Q: The target is a DUF2452 domain-containing protein from Gammaproteobacteria, possibly a single domain of it: MTNKTKNNSLLPYGTSSSAPAIKLPDLKLFHSERGSIARNYFENAAELLNKEFNELKELSQLNDIVYGASYNFVPRVGQKYHLYQKEDGSYLLSMIENWKTYKFLASVTYTADSVWKRS

The starting design is a 92-residue minibinder: SLSPKEAHQLRQRQLIGRAIMNVGAAQELLGVDHIDEEDGQNQRQAHDELKEKVAKVKLSPENRQQLEELLERSEKLLQEIERIIEQQKANQ

Backbone model:
Amino acid sequence: MTNKTKNNSLLPYGTSSSAPAIKLPDLKLFHSERGSIARNYFENAAELLNKEFNELKELSQLNDIVYGASYNFVPRVGQKYHLYQKEDGSYLLSMIENWKTYKFLASVTYTADSVWKRS
Amino acid sequence: SLSPKEAHQLRQRQLIGRAIMNVGAAQELLGVDHIDEEDGQNQRQAHDELKEKVAKVKLSPENRQQLEELLERSEKLLQEIERIIEQQKANQ
Repeated sequence: MTNKTKNNSLLPYGTSSSAPAIKLPDLKLFHSERGSIARNYFENAAELLNKEFNELKELSQLNDIVYGASYNFVPRVGQKYHLYQKEDGSYLLSMIENWKTYKFLASVTYTADSVWKRS
Repeated sequence: SLSPKEAHQLRQRQLIGRAIMNVGAAQELLGVDHIDEEDGQNQRQAHDELKEKVAKVKLSPENRQQLEELLERSEKLLQEIERIIEQQKANQ
């Protein structure tokens, strides 16, 4: 068995529970023999919505970290930066790639919507 | 897809962006109490790689001037970084 620290993401959102937020109502058609086949269609659609919701949640958590990080420059749209964590737990956004002094968490790119995305 | 003209303009903007990042990274290194020698060497390498690429790319006069100014700033910062690193080694 491999050591499944699967949330090896260095960002907290990678360890969050992702329980589905959208559940289908218990419709009568789902209990009929013919209608139960249609359940797969609706369950698959709900699963896609939940996947998108979880991705949005993870993106929002990343942005919470990056906007809370220290940096003394104005981010440029399309430019990649590097997120680090200091020993005191605070976050630092840097132009330095592979900075050995601090714990590397992620590379992030600033977009025109002012949304940071993992690179 | 980009036309050849659009791709060339994008390449010039990307070079300027790299130059700005090299200056900023050098400034960040100068801001710490102890500069790791490998970090200084990596930054020198990034600077030298960009300088070589800038010499090979056809640039508008405006972009050439901007890139040359940024490369000069980066070089001065790296020289200071390297002087500090040598002082740190002498104090070991």

Where do they meet?

A: The structures and outcomes here are all computed predictions, not measurements. The site spans target strands and loops. On binder helix 1, I20 rests against target R76, M21 against Q79, Y81 and M95, A25 against M95 and I96, and L29 against I96. Binder E28 hydrogen-bonds to target S94 and the M95 backbone. Further along, binder V32 meets target W99, and binder E38 forms a salt bridge with target K100.

Q: Do the binder edits E28R+D36G give the target a stronger predicted partner?

A: No, a far weaker one. E28 supplies two hydrogen bonds, while loop residue D36 only grazes target K100. With both changed, the binder cannot be placed reliably. Replacing an acceptor with a long, positive donor at 28 is the likelier cause, though neither edit is isolated.

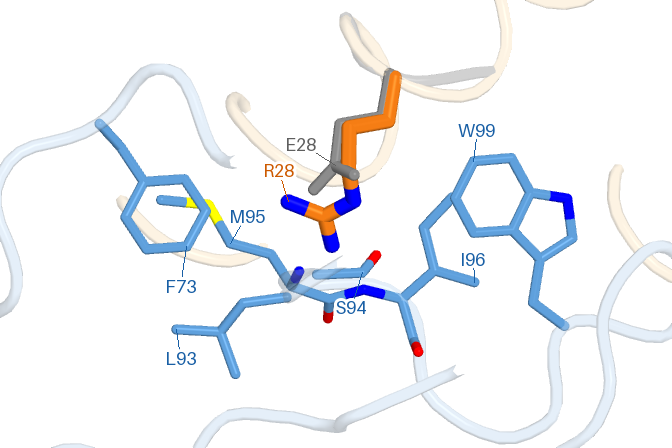
E28R near target S94, M95, I96 and W99, with the old side chain gray, the new one orange and target residues blue. These views use one predicted model apiece and draw its polar contacts as dashes; the discussion ignores those that don't recur across predictions.

Q: What is the verdict on K58D: help, hindrance or neither?

A: Neither, by prediction. This loop position makes no lasting target contact with either charge. Binder I20 loses its contact with target R76 at no apparent cost, and the starting design remains the running best.

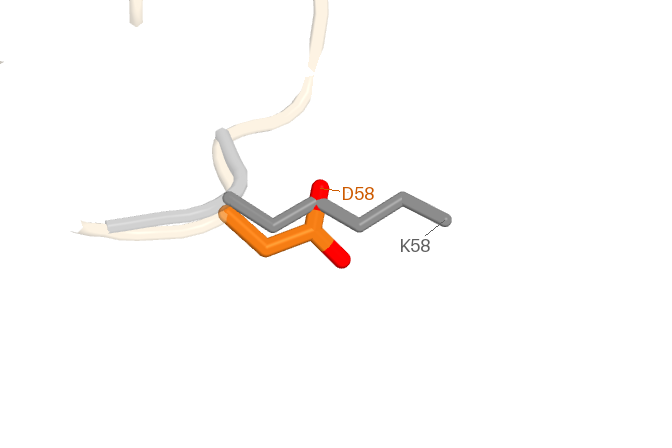
K58D, with no target residue close enough to be drawn.

Q: How does G17Q+V32L look for binding?

A: Poor; predicted binding deteriorates. Beforehand, G17 in helix 1 brushes target R76 and Q79, and loop residue V32 leans on target W99. The candidate has no dependable pose, so contacts cannot show which edit is responsible.

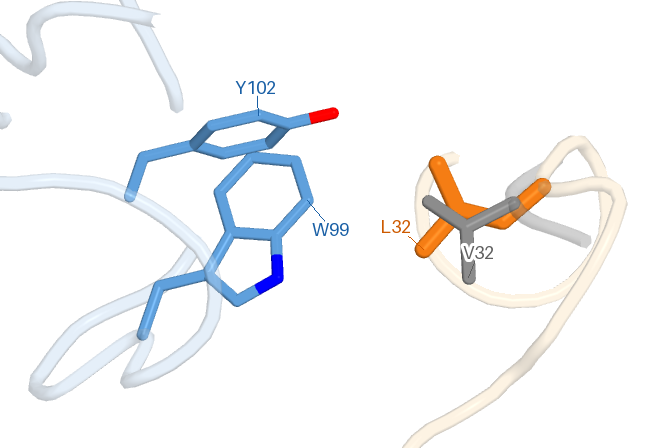
V32L beside target W99 and Y102.

Q: Is M21Q predicted to bind more strongly or more weakly?

A: Neither; about equally. Methionine lies against target Q79, Y81 and M95. Glutamine keeps the M95 contact and hydrogen-bonds to Q79 and the K80 backbone, so polar bonds seem to compensate for lost packing. The edit is not carried forward.

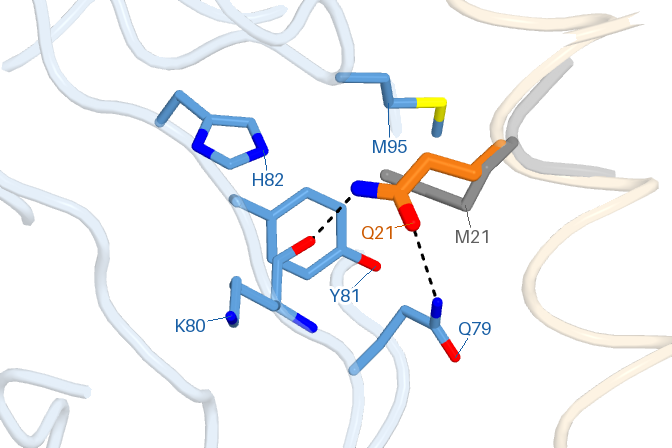
M21Q among target Q79, K80, Y81 and M95.

Q: Does E28M improve binding, or is it a liability?

A: It's a large predicted liability, leaving no trustworthy pose. Methionine could in principle cover target I96 and W99, but it cannot reproduce glutamate's hydrogen bonds to S94 and the M95 backbone. That suggests these bonds anchor the helix.

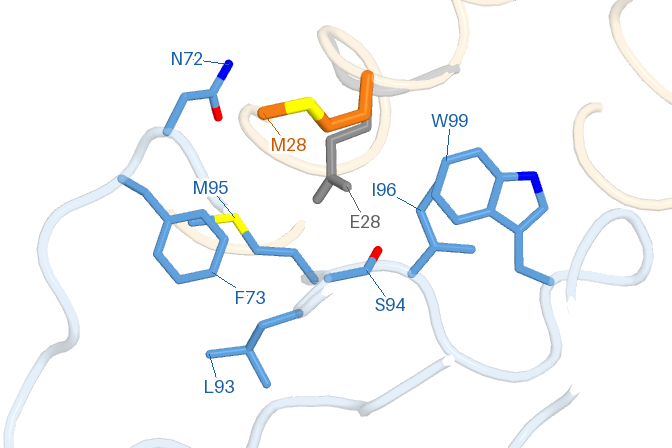
E28M with target S94, M95, I96 and W99.

Q: Is G24P+V32L bad news for binding?

A: Yes, very bad news in the prediction. G24 sits just within reach of target M95 and V32 touches target W99, but the candidate's placement is uncertain. Proline may distort helix 1, although its effect cannot be separated from leucine's.

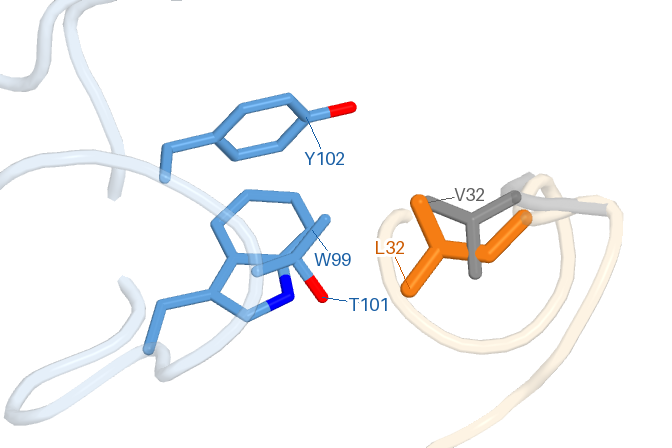
V32L near target W99, T101 and Y102.

Q: Does A46R give the target a stronger partner than the running best?

A: Yes, a stronger predicted partner, and it becomes the running best. Alanine in helix 2 has no stable contact, whereas arginine reaches the backbone of target E97 with a hydrogen bond. Binder L29 and D39 also gain contact with target W99, D39 through a hydrogen bond as well as packing. These gains apparently outweigh losing I20's contact with target R76 and E38's salt bridge to target K100.

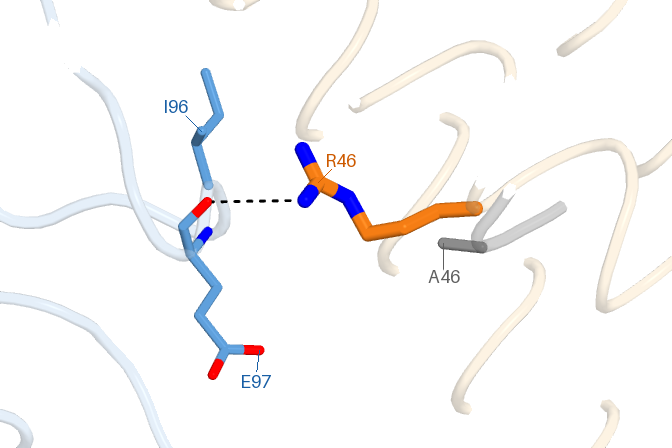
A46R beside target I96 and E97.

Q: Is V32F a help, a hindrance or neither?

A: A major hindrance to modelled binding. Valine fits against target W99, while phenylalanine leaves the complex without a reliable arrangement. The ring may be too bulky for this loop position.

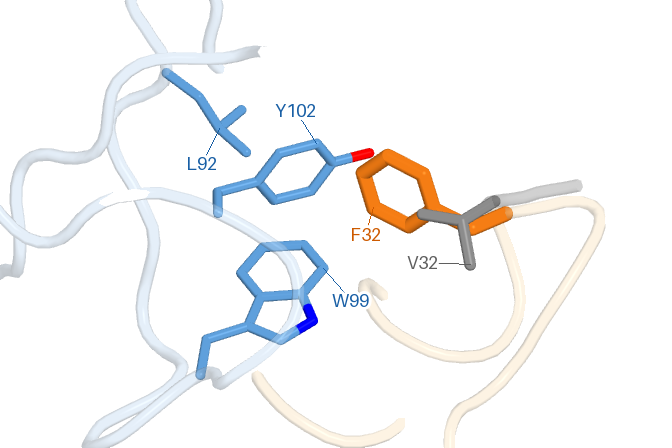
V32F with target L92, W99 and Y102.

Q: How does binding look with M21Q+G24Q?

A: Very poor; it is predicted to deteriorate sharply. Both original residues face target M95, and no convincing pose survives their replacement. Since M21Q alone is neutral in the starting design, suspicion falls on G24Q: glycine may let helix 1 approach closely.

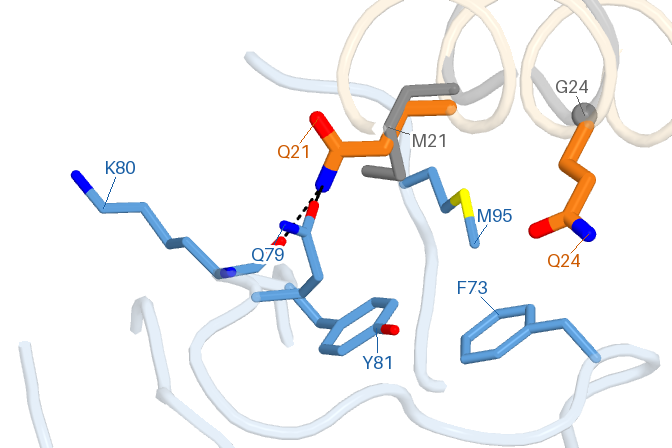
M21Q+G24Q near target F73, Q79, Y81 and M95.

Q: Which word fits the binding of E28Q+V54A: stronger or weaker?

A: Weaker, by a wide predicted margin, with no dependable pose. V54 in helix 2 makes no regular target contact, which points toward E28Q. Glutamine has glutamate's shape without its charge, so the bonds to target S94 and M95 may need a carboxylate. An effect of V54A on the fold remains possible.

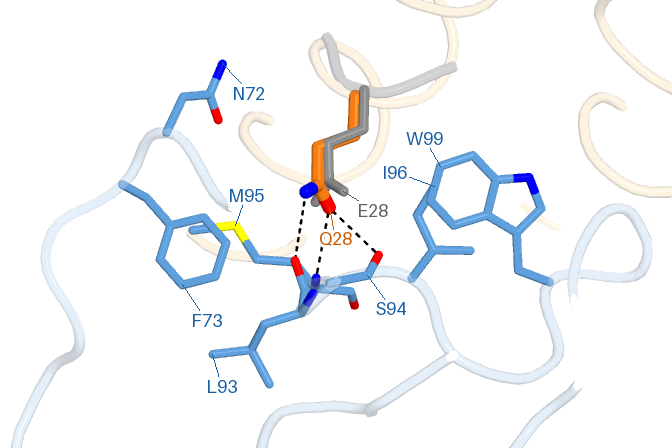
E28Q among target S94, M95, I96 and W99.

Q: Is V32Y an improvement or a liability?

A: A serious liability, as computed. Valine's contact with target W99 gives way to an uncertain placement. Tyrosine fares like phenylalanine despite its hydroxyl, supporting the idea that aromatic rings fit badly here.

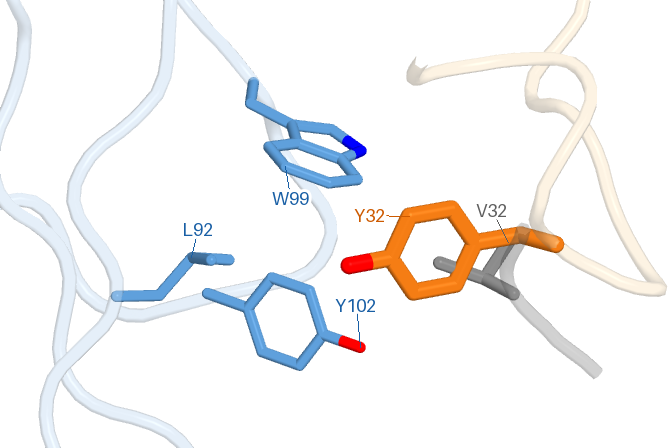
V32Y beside target L92, W99 and Y102.

Q: Does L29W spell bad news for binding?

A: Yes, predicted binding falls steeply. Tryptophan touches target I96 and W99 just as leucine does, but binder D39 loses its hydrogen bond and packing with W99, and binder E38 leaves target K100. The larger ring on helix 1 may displace helix 2 from the target loop.

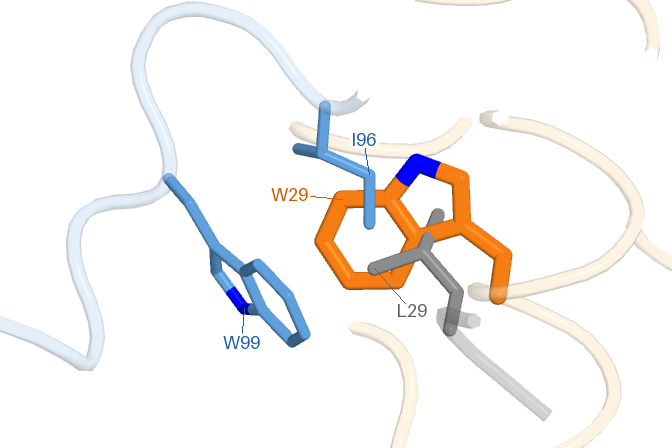
L29W with target I96 and W99.

Q: Does Q14E+V32E make a stronger partner than the running best?

A: Yes, a stronger one by prediction, and both edits are carried forward. E32 keeps valine's contact with target W99 and adds packing and a hydrogen bond with target Y102, plausibly because its slim chain ends in an acceptor. Position 14 in helix 1 has no steady contact before or after. The contacts favor V32E as the explanation, but it is not isolated.

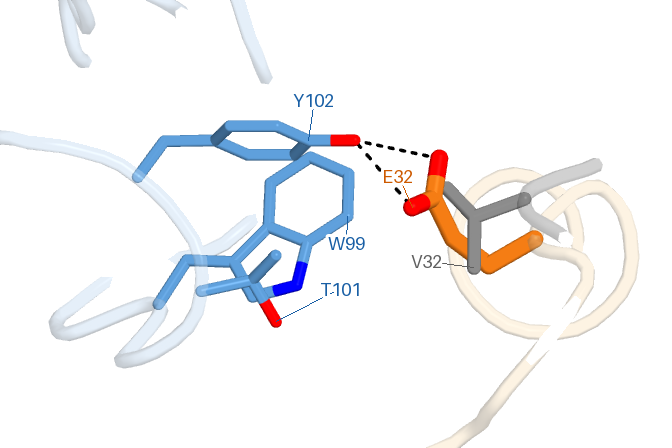
V32E near target W99, T101 and Y102.

Q: What is the verdict on E32K: help or hindrance?

A: A severe predicted hindrance. Glutamate engages target W99 and Y102, while lysine yields no reliable pose. Lysine is also flexible, but it reverses the charge and cannot accept a hydrogen bond, so the end group probably matters.

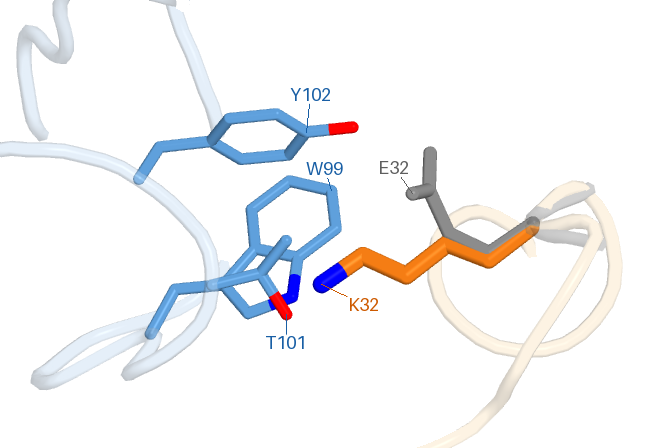
E32K with target W99, T101 and Y102.

Q: How does A25F+E32L look?

A: Poor; modelled binding deteriorates greatly, and the pose is unresolved. A25 nestles against target M95 and I96, where phenylalanine may not fit, and leucine at 32 cannot hydrogen-bond to target Y102. Either edit could be responsible.

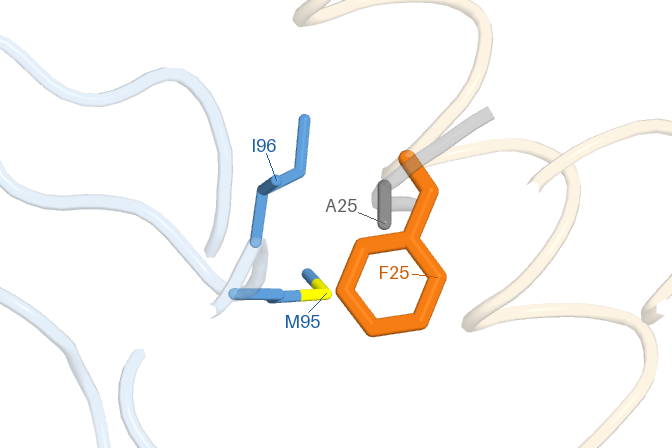
A25F beside target M95 and I96.

Q: Is binding stronger or weaker with M21R?

A: Much weaker, in the prediction. Methionine's packing against target Q79, Y81 and M95 is replaced by no credible arrangement. Glutamine is tolerated in the starting design, so arginine's charge or length is a likelier problem than polarity itself.

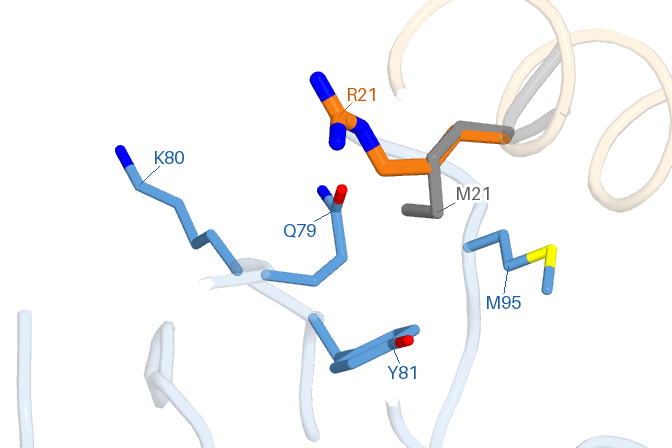
M21R among target Q79, K80, Y81 and M95.

Q: Does G17Q+R73E improve binding, or is it a liability?

A: It improves predicted binding, and both edits join the running best. Where glycine hardly reaches target R76 and Q79, glutamine lies against both and hydrogen-bonds to each. Binder position 73 in helix 3 makes no lasting target contact either way. Q17 therefore looks like the contributor, though it is not isolated, and the earlier loss with G17Q+V32L may reflect the leucine or the different background.

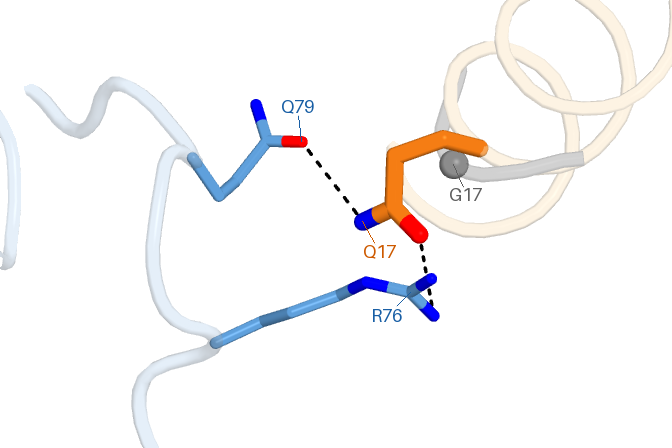
G17Q with target R76 and Q79.

Q: Is D36Q bad news for binding?

A: No, the prediction is neither good nor bad. Aspartate skims target T101, and glutamine skims K100 and T101, so this loop position stays peripheral. Binder R46 gains packing against target E97 without evident benefit, and the edit is not kept.

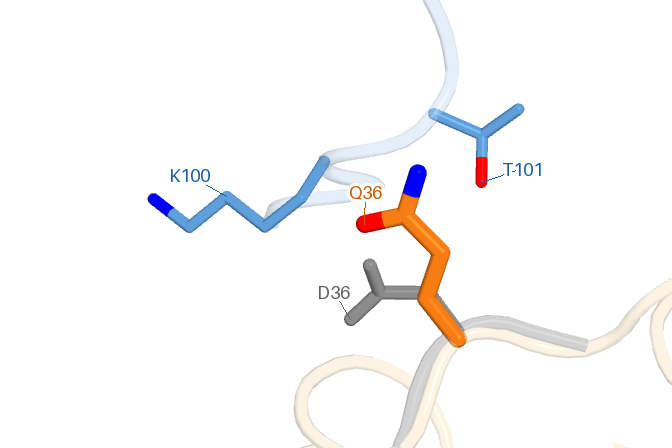
D36Q near target K100 and T101.

Q: Which design is best overall?

A: The one carrying Q14E+G17Q+V32E+A46R+R73E, which has a confidently modelled interface and is predicted to bind far better than the start: SLSPKEAHQLRQRELIQRAIMNVGAAQELLGEDHIDEEDGQNQRQRHDELKEKVAKVKLSPENRQQLEELLEESEKLLQEIERIIEQQKANQ

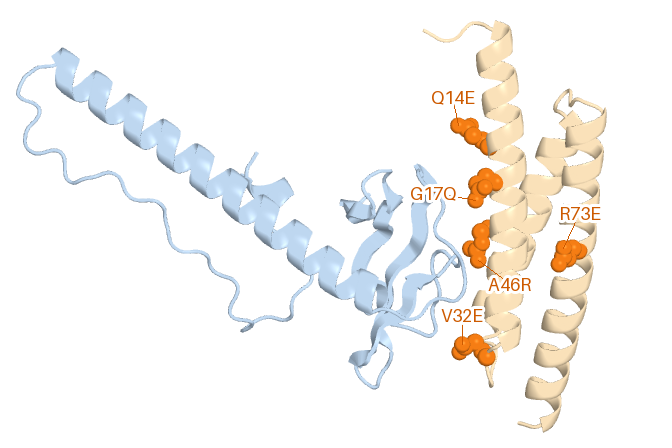
The whole final complex, with the target pale blue, the binder pale orange and side chains that differ from the start as orange spheres.

Q: What does this target want from a binder?

A: The predictions favor a helix lying close against target M95 and I96, with small residues at binder positions 24 and 25, leucine at 29, and methionine, or perhaps glutamine, at 21. Glutamate at 28 appears central, bonding to target S94 and the M95 backbone.

Around that core, they favor polar side chains with enough reach to hydrogen-bond: Q17 to target R76 and Q79, E32 to target Y102, D39 to target W99, T101 and the K100 backbone, and R46 to the target's E97 backbone.

They disfavor replacing binder E28, as well as arginine at 21, tryptophan at 29, and aromatic rings or lysine at 32. On the less certain evidence of paired edits, they also disfavor proline or glutamine at 24, phenylalanine at 25 and leucine at 32.